Q: A glutamate sits on a strand of the target, a bacterial cytoplasmic protein, with lysines close by. How does the starting antibody Fv meet it? These are the sequences.

Target: MEKKILFYGMTKEKMCFNHILLNALDLSEAGFEVKIIFEGGSVTLVENFEKENTGPYKKVKEKGLIAGICFACSKALGVLEANEKSGLPLLNDMMGHAGIKKYAEEGYEIISM

Starting Fv: VH: QVQLQESGPGLVKPSETLSLTCTVSGFKAKDVRLHWVRQAPGKGLEWLGVIFSKGRTLYNTPFTSRLTISVDTSKNQFSLKLSSVTAADTAVYYCARRRNFSFQHWGQGTLVTVSS VL: EIVLTQSPDFQSVTPKEKVTITCRASQSVQRQLHWYQQKPDQSPKLLIKHASELESGIPSRFSGSGSGTDFTLTINSLEAEDAATYYCQQGDTGSSTFGQGTKLEIK

A: That residue is target Glu33, with each chain numbered sequentially and no antibody scheme applied. It forms salt bridges with heavy-chain Arg33 and Arg98, and heavy-chain Phe101 lies against it. The light chain reaches target Lys35 and the stretch around Lys63. All structures here are computed, and each verdict rests on a predicted interface score, not on a measured affinity.

Q: What does heavy-chain Arg33Tyr, in CDR-H1, do?

A: It is predicted to be helpful, and this design becomes the current lead. The arginine pairs with target Glu2 and Glu33 but also sits near the positive Lys4. Tyrosine gives up the salt bridges and rests against Lys4 without a charge. Relief of repulsion may explain the gain, although heavy-chain Arg98 now comes near that lysine.

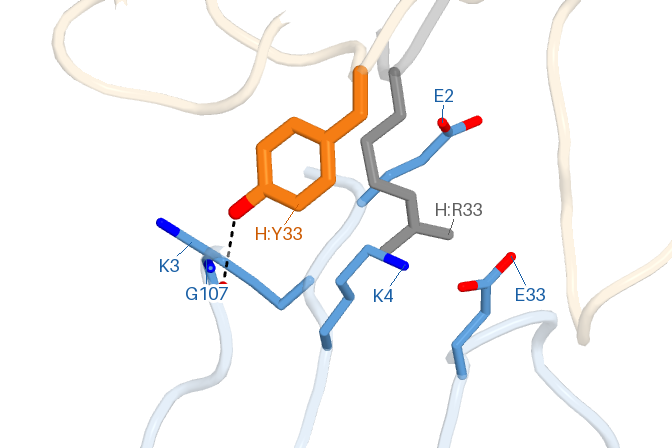
Heavy-chain Arg33Tyr is shown with the old side chain gray, the new one orange, and target residues, including Glu2, Lys4 and Glu33, blue. In every panel, a dashed line is a polar contact in that particular model; the discussion ignores those that don't recur across predictions.

Q: And heavy-chain Asn100Asp, in CDR-H3?

A: The edit is predicted to be harmless but no improvement, so the current lead stays. Both residues hydrogen-bond to target Ser28 and, backbone to backbone, to Gly31. Aspartate trades a bond to the Ser28 backbone for a salt bridge with target Lys63, and these changes may roughly cancel.

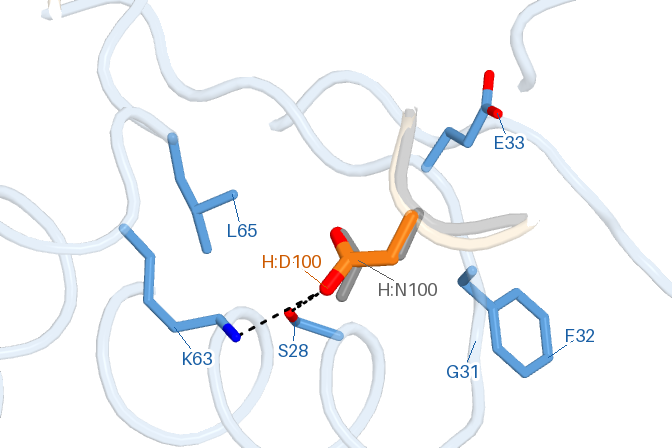
Heavy-chain Asn100Asp appears with target Ser28, Gly31 and Lys63.

Q: How does light-chain His50Glu, in CDR-L2, fare?

A: It is strongly disfavored by the calculation. The histidine only grazes target Lys63, and the variant cannot be placed reliably on the target. So faint a contact does not explain so large a loss.

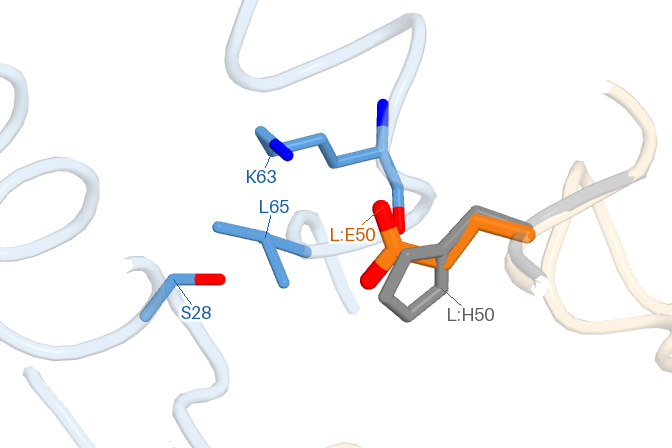
Light-chain His50Glu is laid onto the earlier design's pose, beside target Ser28, Lys63 and Leu65.

Q: What about light-chain Gln30Met, in CDR-L1?

A: This design is predicted to bind more weakly. Glutamine hydrogen-bonds to the backbone of target Ile66, whereas methionine simply leans on Gly64. Light-chain Gln32 also loses its bond to the Gly64 backbone. The exposed backbone of this target loop seems to suit a polar partner.

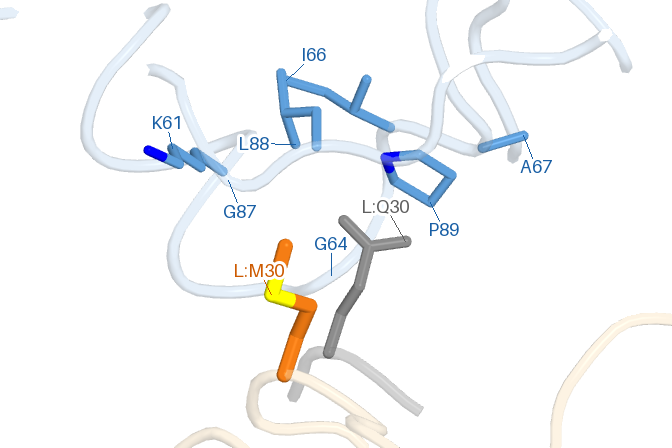
Light-chain Gln30Met is drawn with target Gly64, Ile66 and Pro89.

Q: Suppose heavy-chain Phe52Leu and Arg56Tyr, in CDR-H2, come with Phe101Leu, in CDR-H3?

A: The result is far inferior by the score, with no dependable pose. In the current lead, Phe52 lies against target Lys4 and Glu106, Arg56 bonds to the backbone of target Glu105, and Phe101 covers target Glu33, Val34 and Lys35. Leucines may fail to replace the broad aromatic faces, but no single edit can be blamed.

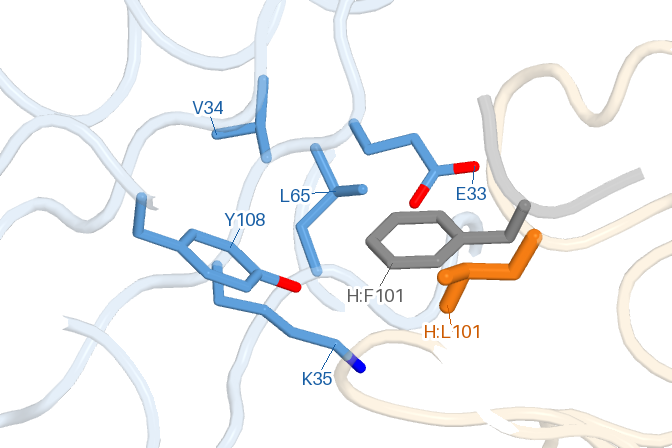
Heavy-chain Phe101Leu is shown beside target Glu33, Val34 and Lys35.

Q: What happens with heavy-chain Asn100Lys?

A: It is expected to reduce affinity greatly. Asparagine's short amide bonds to both the side chain and the backbone of target Ser28. The variant's placement is uncertain, but lysine is plausibly too long for that arrangement, and its charge could repel target Lys63.

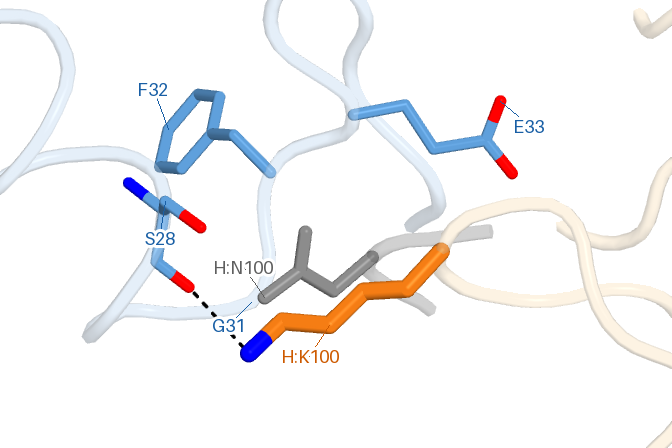
Heavy-chain Asn100Lys appears with target Ser28, Gly31 and Glu33.

Q: And heavy-chain Arg98Gly, also in CDR-H3?

A: That is predicted to be very harmful, and no trustworthy complex emerges. Glycine removes a positive charge near target Lys4, but it cannot keep arginine's salt bridge to target Glu33. Losing that bridge probably matters more, and glycine may also loosen the loop.

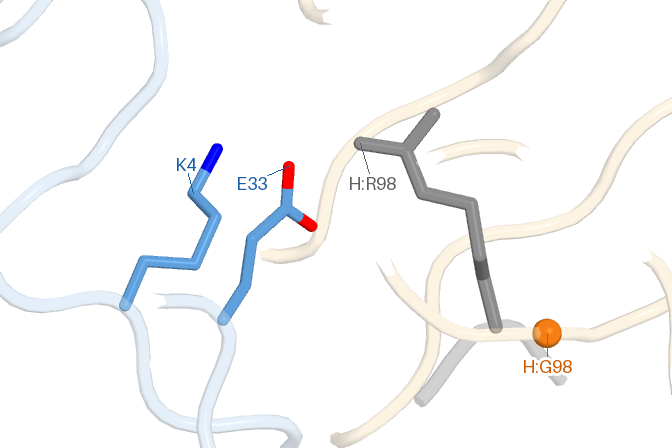
Heavy-chain Arg98Gly is drawn with target Lys4 and Glu33.

Q: How do heavy-chain Phe52Met, Arg99Asn and Phe101His do together?

A: The calculation strongly disfavors them and leaves the pose unresolved. Arg99, in CDR-H3, pairs with target Glu2, bonds to the Ala30 backbone and touches Gly31. Asparagine lacks its charge and reach, while the phenyl rings against target Lys4 and Glu33 are replaced too. Any of these changes could contribute.

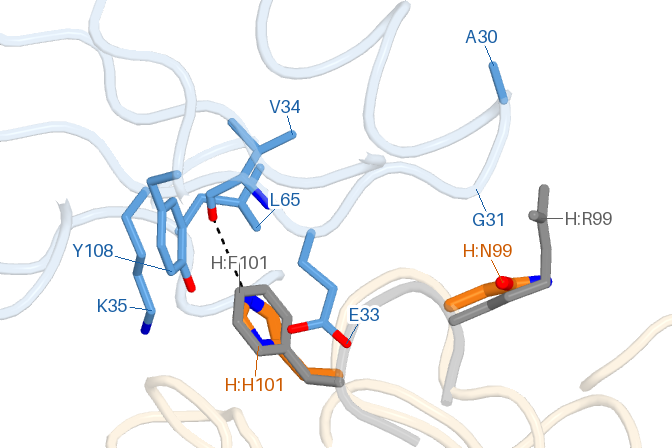
Heavy-chain Phe101His and Arg99Asn are shown with target Ala30, Gly31, Glu33 and Lys35.

Q: What does light-chain Asp92Glu, in CDR-L3, do?

A: It is expected to enhance affinity and is carried into the current lead. Either acid forms a salt bridge with target Lys35. Elsewhere, light-chain His50 settles against target Lys63, while light-chain Gln32 loses its packing with target Gly64 and light-chain Thr93 loses contacts with target Lys4 and Tyr103. The longer acid may reach Lys35 more comfortably, though these mixed shifts give no clear explanation.

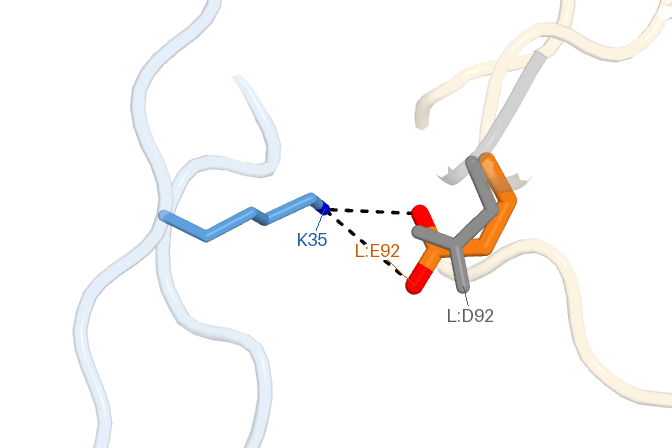
Light-chain Asp92Glu appears beside target Lys35.

Q: And light-chain Gly94Ser, in the same loop?

A: This design is superior by the score and takes over as the current lead. Glycine offers only its backbone to target Glu106. Serine hydrogen-bonds to both Lys4 and Glu106, so a small hydroxyl appears to suit this charged patch. Light-chain Arg31 also gains contact with target Gly64.

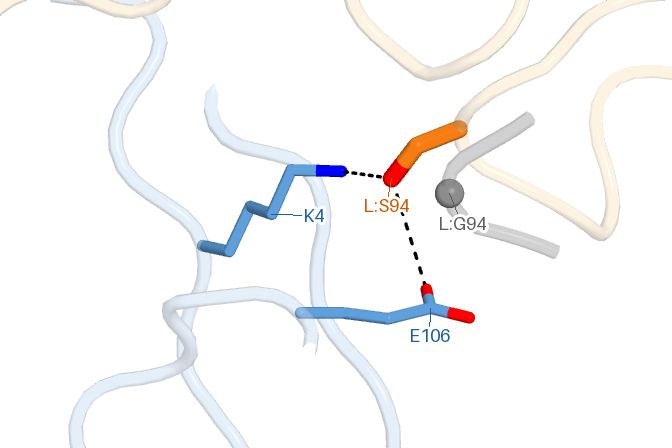
Light-chain Gly94Ser is drawn with target Lys4 and Glu106.

Q: What if heavy-chain Arg99Asn is combined with light-chain Glu53Lys and Ser94Gly?

A: The combination is predicted to bind far more weakly, and its position on the target is unsettled. It removes the arginine that pairs with target Glu2 and the serine that bonds to target Lys4. In CDR-L2, it also turns the acidic partner of target Lys63 into a like charge. Each change is plausibly costly, but their effects cannot be separated.

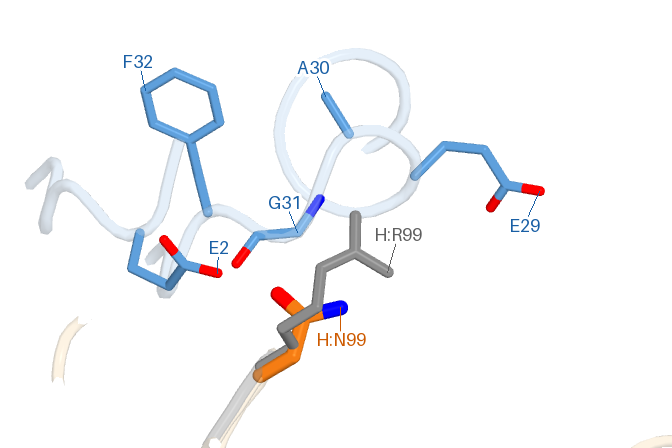
Heavy-chain Arg99Asn is laid onto the earlier design's pose, near target Glu2, Ala30 and Gly31.

Q: How does heavy-chain Asn100Asp fare on the current lead?

A: Here it is far inferior by the score. The modelled pose changes, and the aspartate lies against target Glu33, acid beside acid, without asparagine's bonds to Ser28 and Gly31. The same edit is neutral before the CDR-L3 changes, so its effect seems to depend on the rest of the binder.

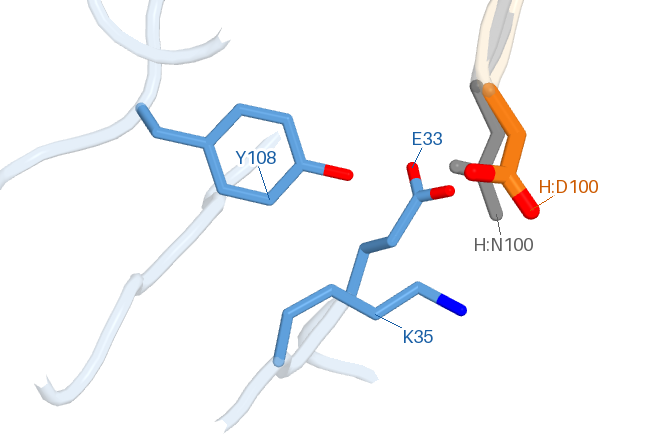
Heavy-chain Asn100Asp is shown with the old binder laid onto the new pose, near target Glu33, Lys35 and Tyr108.

Q: What about heavy-chain Lys28Pro, Tyr33Arg and Asn100Asp together?

A: This design is predicted to bind more tightly, and all three edits enter the current lead. Asp100 bonds to target Ser28 and Gly31. The restored Arg33 pairs with target Glu33 and bonds to the backbone of Glu2 and Lys3, and neither it nor heavy-chain Arg98 now crowds target Lys4. Heavy-chain position 28 makes no lasting target contact before or after. Proline might shape CDR-H1 so that the arginine fits differently, but no variant isolates that effect.

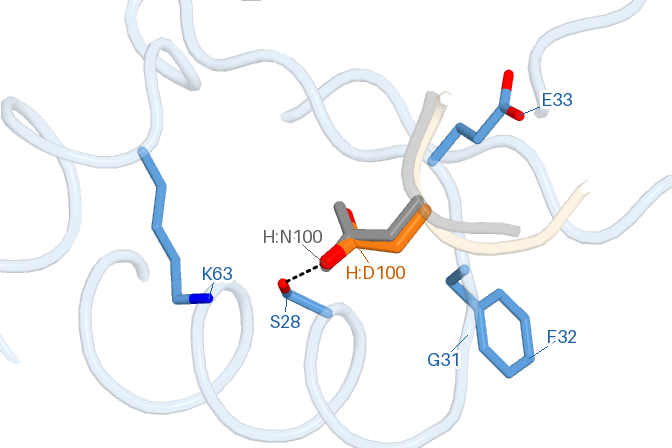
Heavy-chain Asn100Asp appears with target Ser28, Gly31 and Glu33.

Q: And heavy-chain Phe101Ile alone?

A: A large reduction in affinity is expected, and no reliable pose is found. Phenylalanine lies across target Glu33 and Lys35 while its backbone bonds to Glu33. Isoleucine is also hydrophobic, which suggests that this strand needs the ring's flat shape as well.

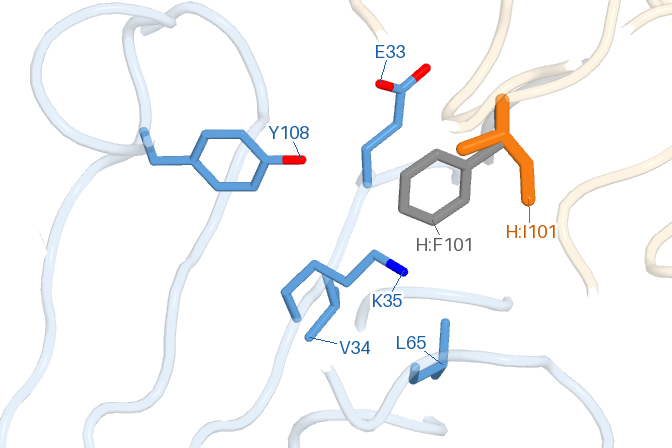
Heavy-chain Phe101Ile is laid onto the earlier design's pose, beside target Glu33, Val34 and Lys35.

Q: What comes of heavy-chain Arg56His and Asp100Thr with light-chain Arg31His?

A: They are strongly disfavored by the calculation. Threonine still touches target Gly31 but loses the hydrogen bonds to it and to Ser28. In CDR-L1, histidine bonds to the backbone of target Lys61 instead of Glu62, while heavy-chain position 56 only brushes the target either way. Heavy-chain Arg97 and Arg99 gain salt bridges to target Glu2, apparently without making up for the losses.

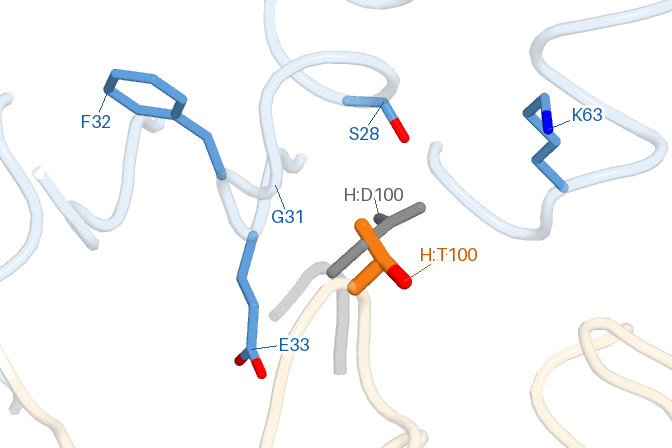
Heavy-chain Asp100Thr is drawn with target Ser28, Gly31 and Lys63.

Q: How about heavy-chain Phe52Tyr and Gly55Asp with light-chain Gln32Asn?

A: Together they are predicted to be very harmful. Gln32, in CDR-L1, bonds to the backbone of target Lys63 and Gly64, which the shorter asparagine seems unable to reach. Tyr52 loses the ring's contact with target Glu2, and position 55 stays off the interface. Heavy-chain Arg33 and Arg98 also end up near target Lys4. The cost may be shared, and a new bridge from heavy-chain Asp100 to target Lys63 does not offset it.

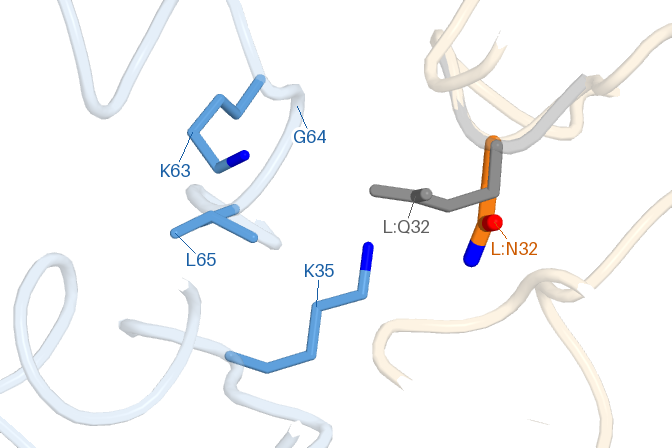
Light-chain Gln32Asn appears with target Lys35, Lys63 and Gly64.

Q: And heavy-chain Arg99Phe and Asp100Asn with light-chain Arg31Asn?

A: This design is predicted to bind much more weakly. Phe99 rests on target Ala30 and Gly31 but cannot make arginine's hydrogen bond. Asn100 keeps only its bond to target Ser28, and light-chain Asn31 leaves target Glu62 and Gly64 for the Lys61 backbone. Since earlier leads carry Asn100, the lost arginines are the likelier cause, though neither is replaced alone.

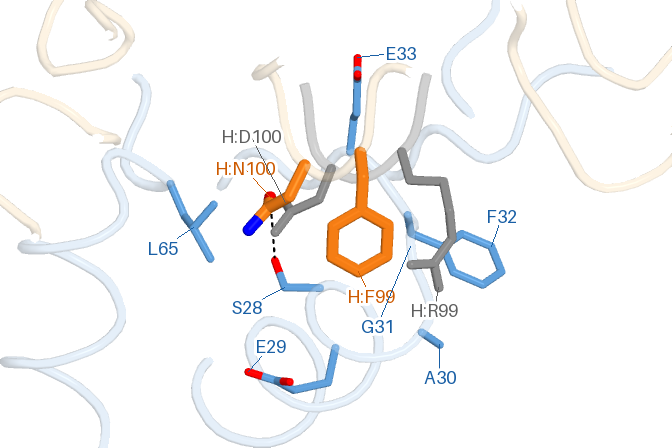
Heavy-chain Asp100Asn and Arg99Phe are shown with target Ser28, Ala30 and Gly31.

Q: What do heavy-chain Asp100Gln and Phe101Tyr do alongside light-chain Gln30Trp?

A: They leave the design far inferior by the score, without a credible pose. Each enlarges a contacting side chain: Asp100 at target Ser28, Phe101 at target Glu33 and Lys35, and Gln30 at the backbone of target Ile66. Crowding is a reasonable guess, but it cannot be pinned on one position.

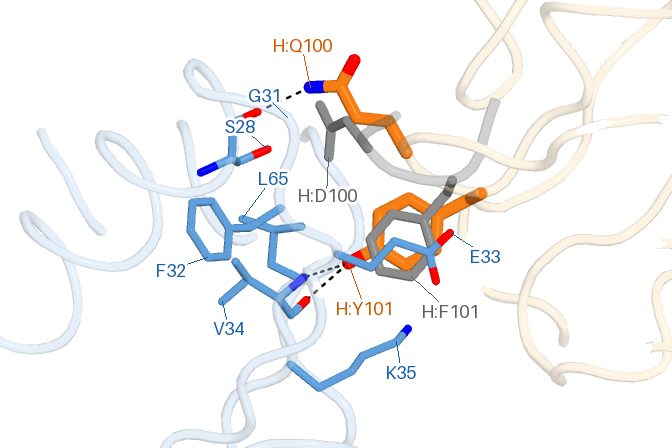
Heavy-chain Asp100Gln and Phe101Tyr are drawn with target Ser28, Gly31, Glu33 and Lys35.

Q: Which design is best overall?

A: The current lead, which is far superior to the start by the score. It carries heavy-chain Lys28Pro and Asn100Asp and light-chain Asp92Glu and Gly94Ser, with heavy-chain position 33 back at arginine.

Its sequence: VH: QVQLQESGPGLVKPSETLSLTCTVSGFPAKDVRLHWVRQAPGKGLEWLGVIFSKGRTLYNTPFTSRLTISVDTSKNQFSLKLSSVTAADTAVYYCARRRDFSFQHWGQGTLVTVSS VL: EIVLTQSPDFQSVTPKEKVTITCRASQSVQRQLHWYQQKPDQSPKLLIKHASELESGIPSRFSGSGSGTDFTLTINSLEAEDAATYYCQQGETSSSTFGQGTKLEIK

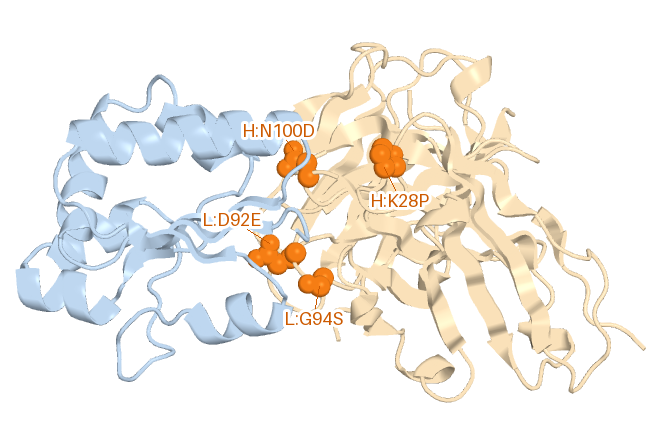
The whole final complex shows the target in pale blue and the binder in pale orange, with side chains that differ from the start as orange spheres.

Q: What does this target want from a binder?

A: The predictions favor a CDR-H3 fitted closely to the target from Ser28 to Lys35. Heavy-chain Arg98 supplies a positive charge for target Glu33, Arg99 a long hydrogen-bond donor for the Ala30 backbone, and Phe101 a flat ring for the strand. Heavy-chain position 100 suits a short polar residue, asparagine or, in some settings, aspartate. Heavy-chain position 33 can be tyrosine or arginine, with arginine apparently best kept clear of target Lys4.

On the light chain, they favor glutamates at 92 and 53 facing target Lys35 and Lys63, serine at 94 facing target Lys4, and histidine at 50. Long polar side chains at light-chain positions 30 to 32 suit the target backbone from Glu62 to Ile66.

They disfavor glycine at heavy-chain 98, lysine at 100 and isoleucine at 101, along with methionine at light-chain 30 and glutamate at 50. Support for keeping heavy-chain Phe52 and Arg99 and light-chain Arg31, Gln32 and Glu53 is less direct, because they change only in combinations. Overall, the predictions favor preserving ring packing and hydrogen bonds to the target backbone over trading them for extra salt bridges.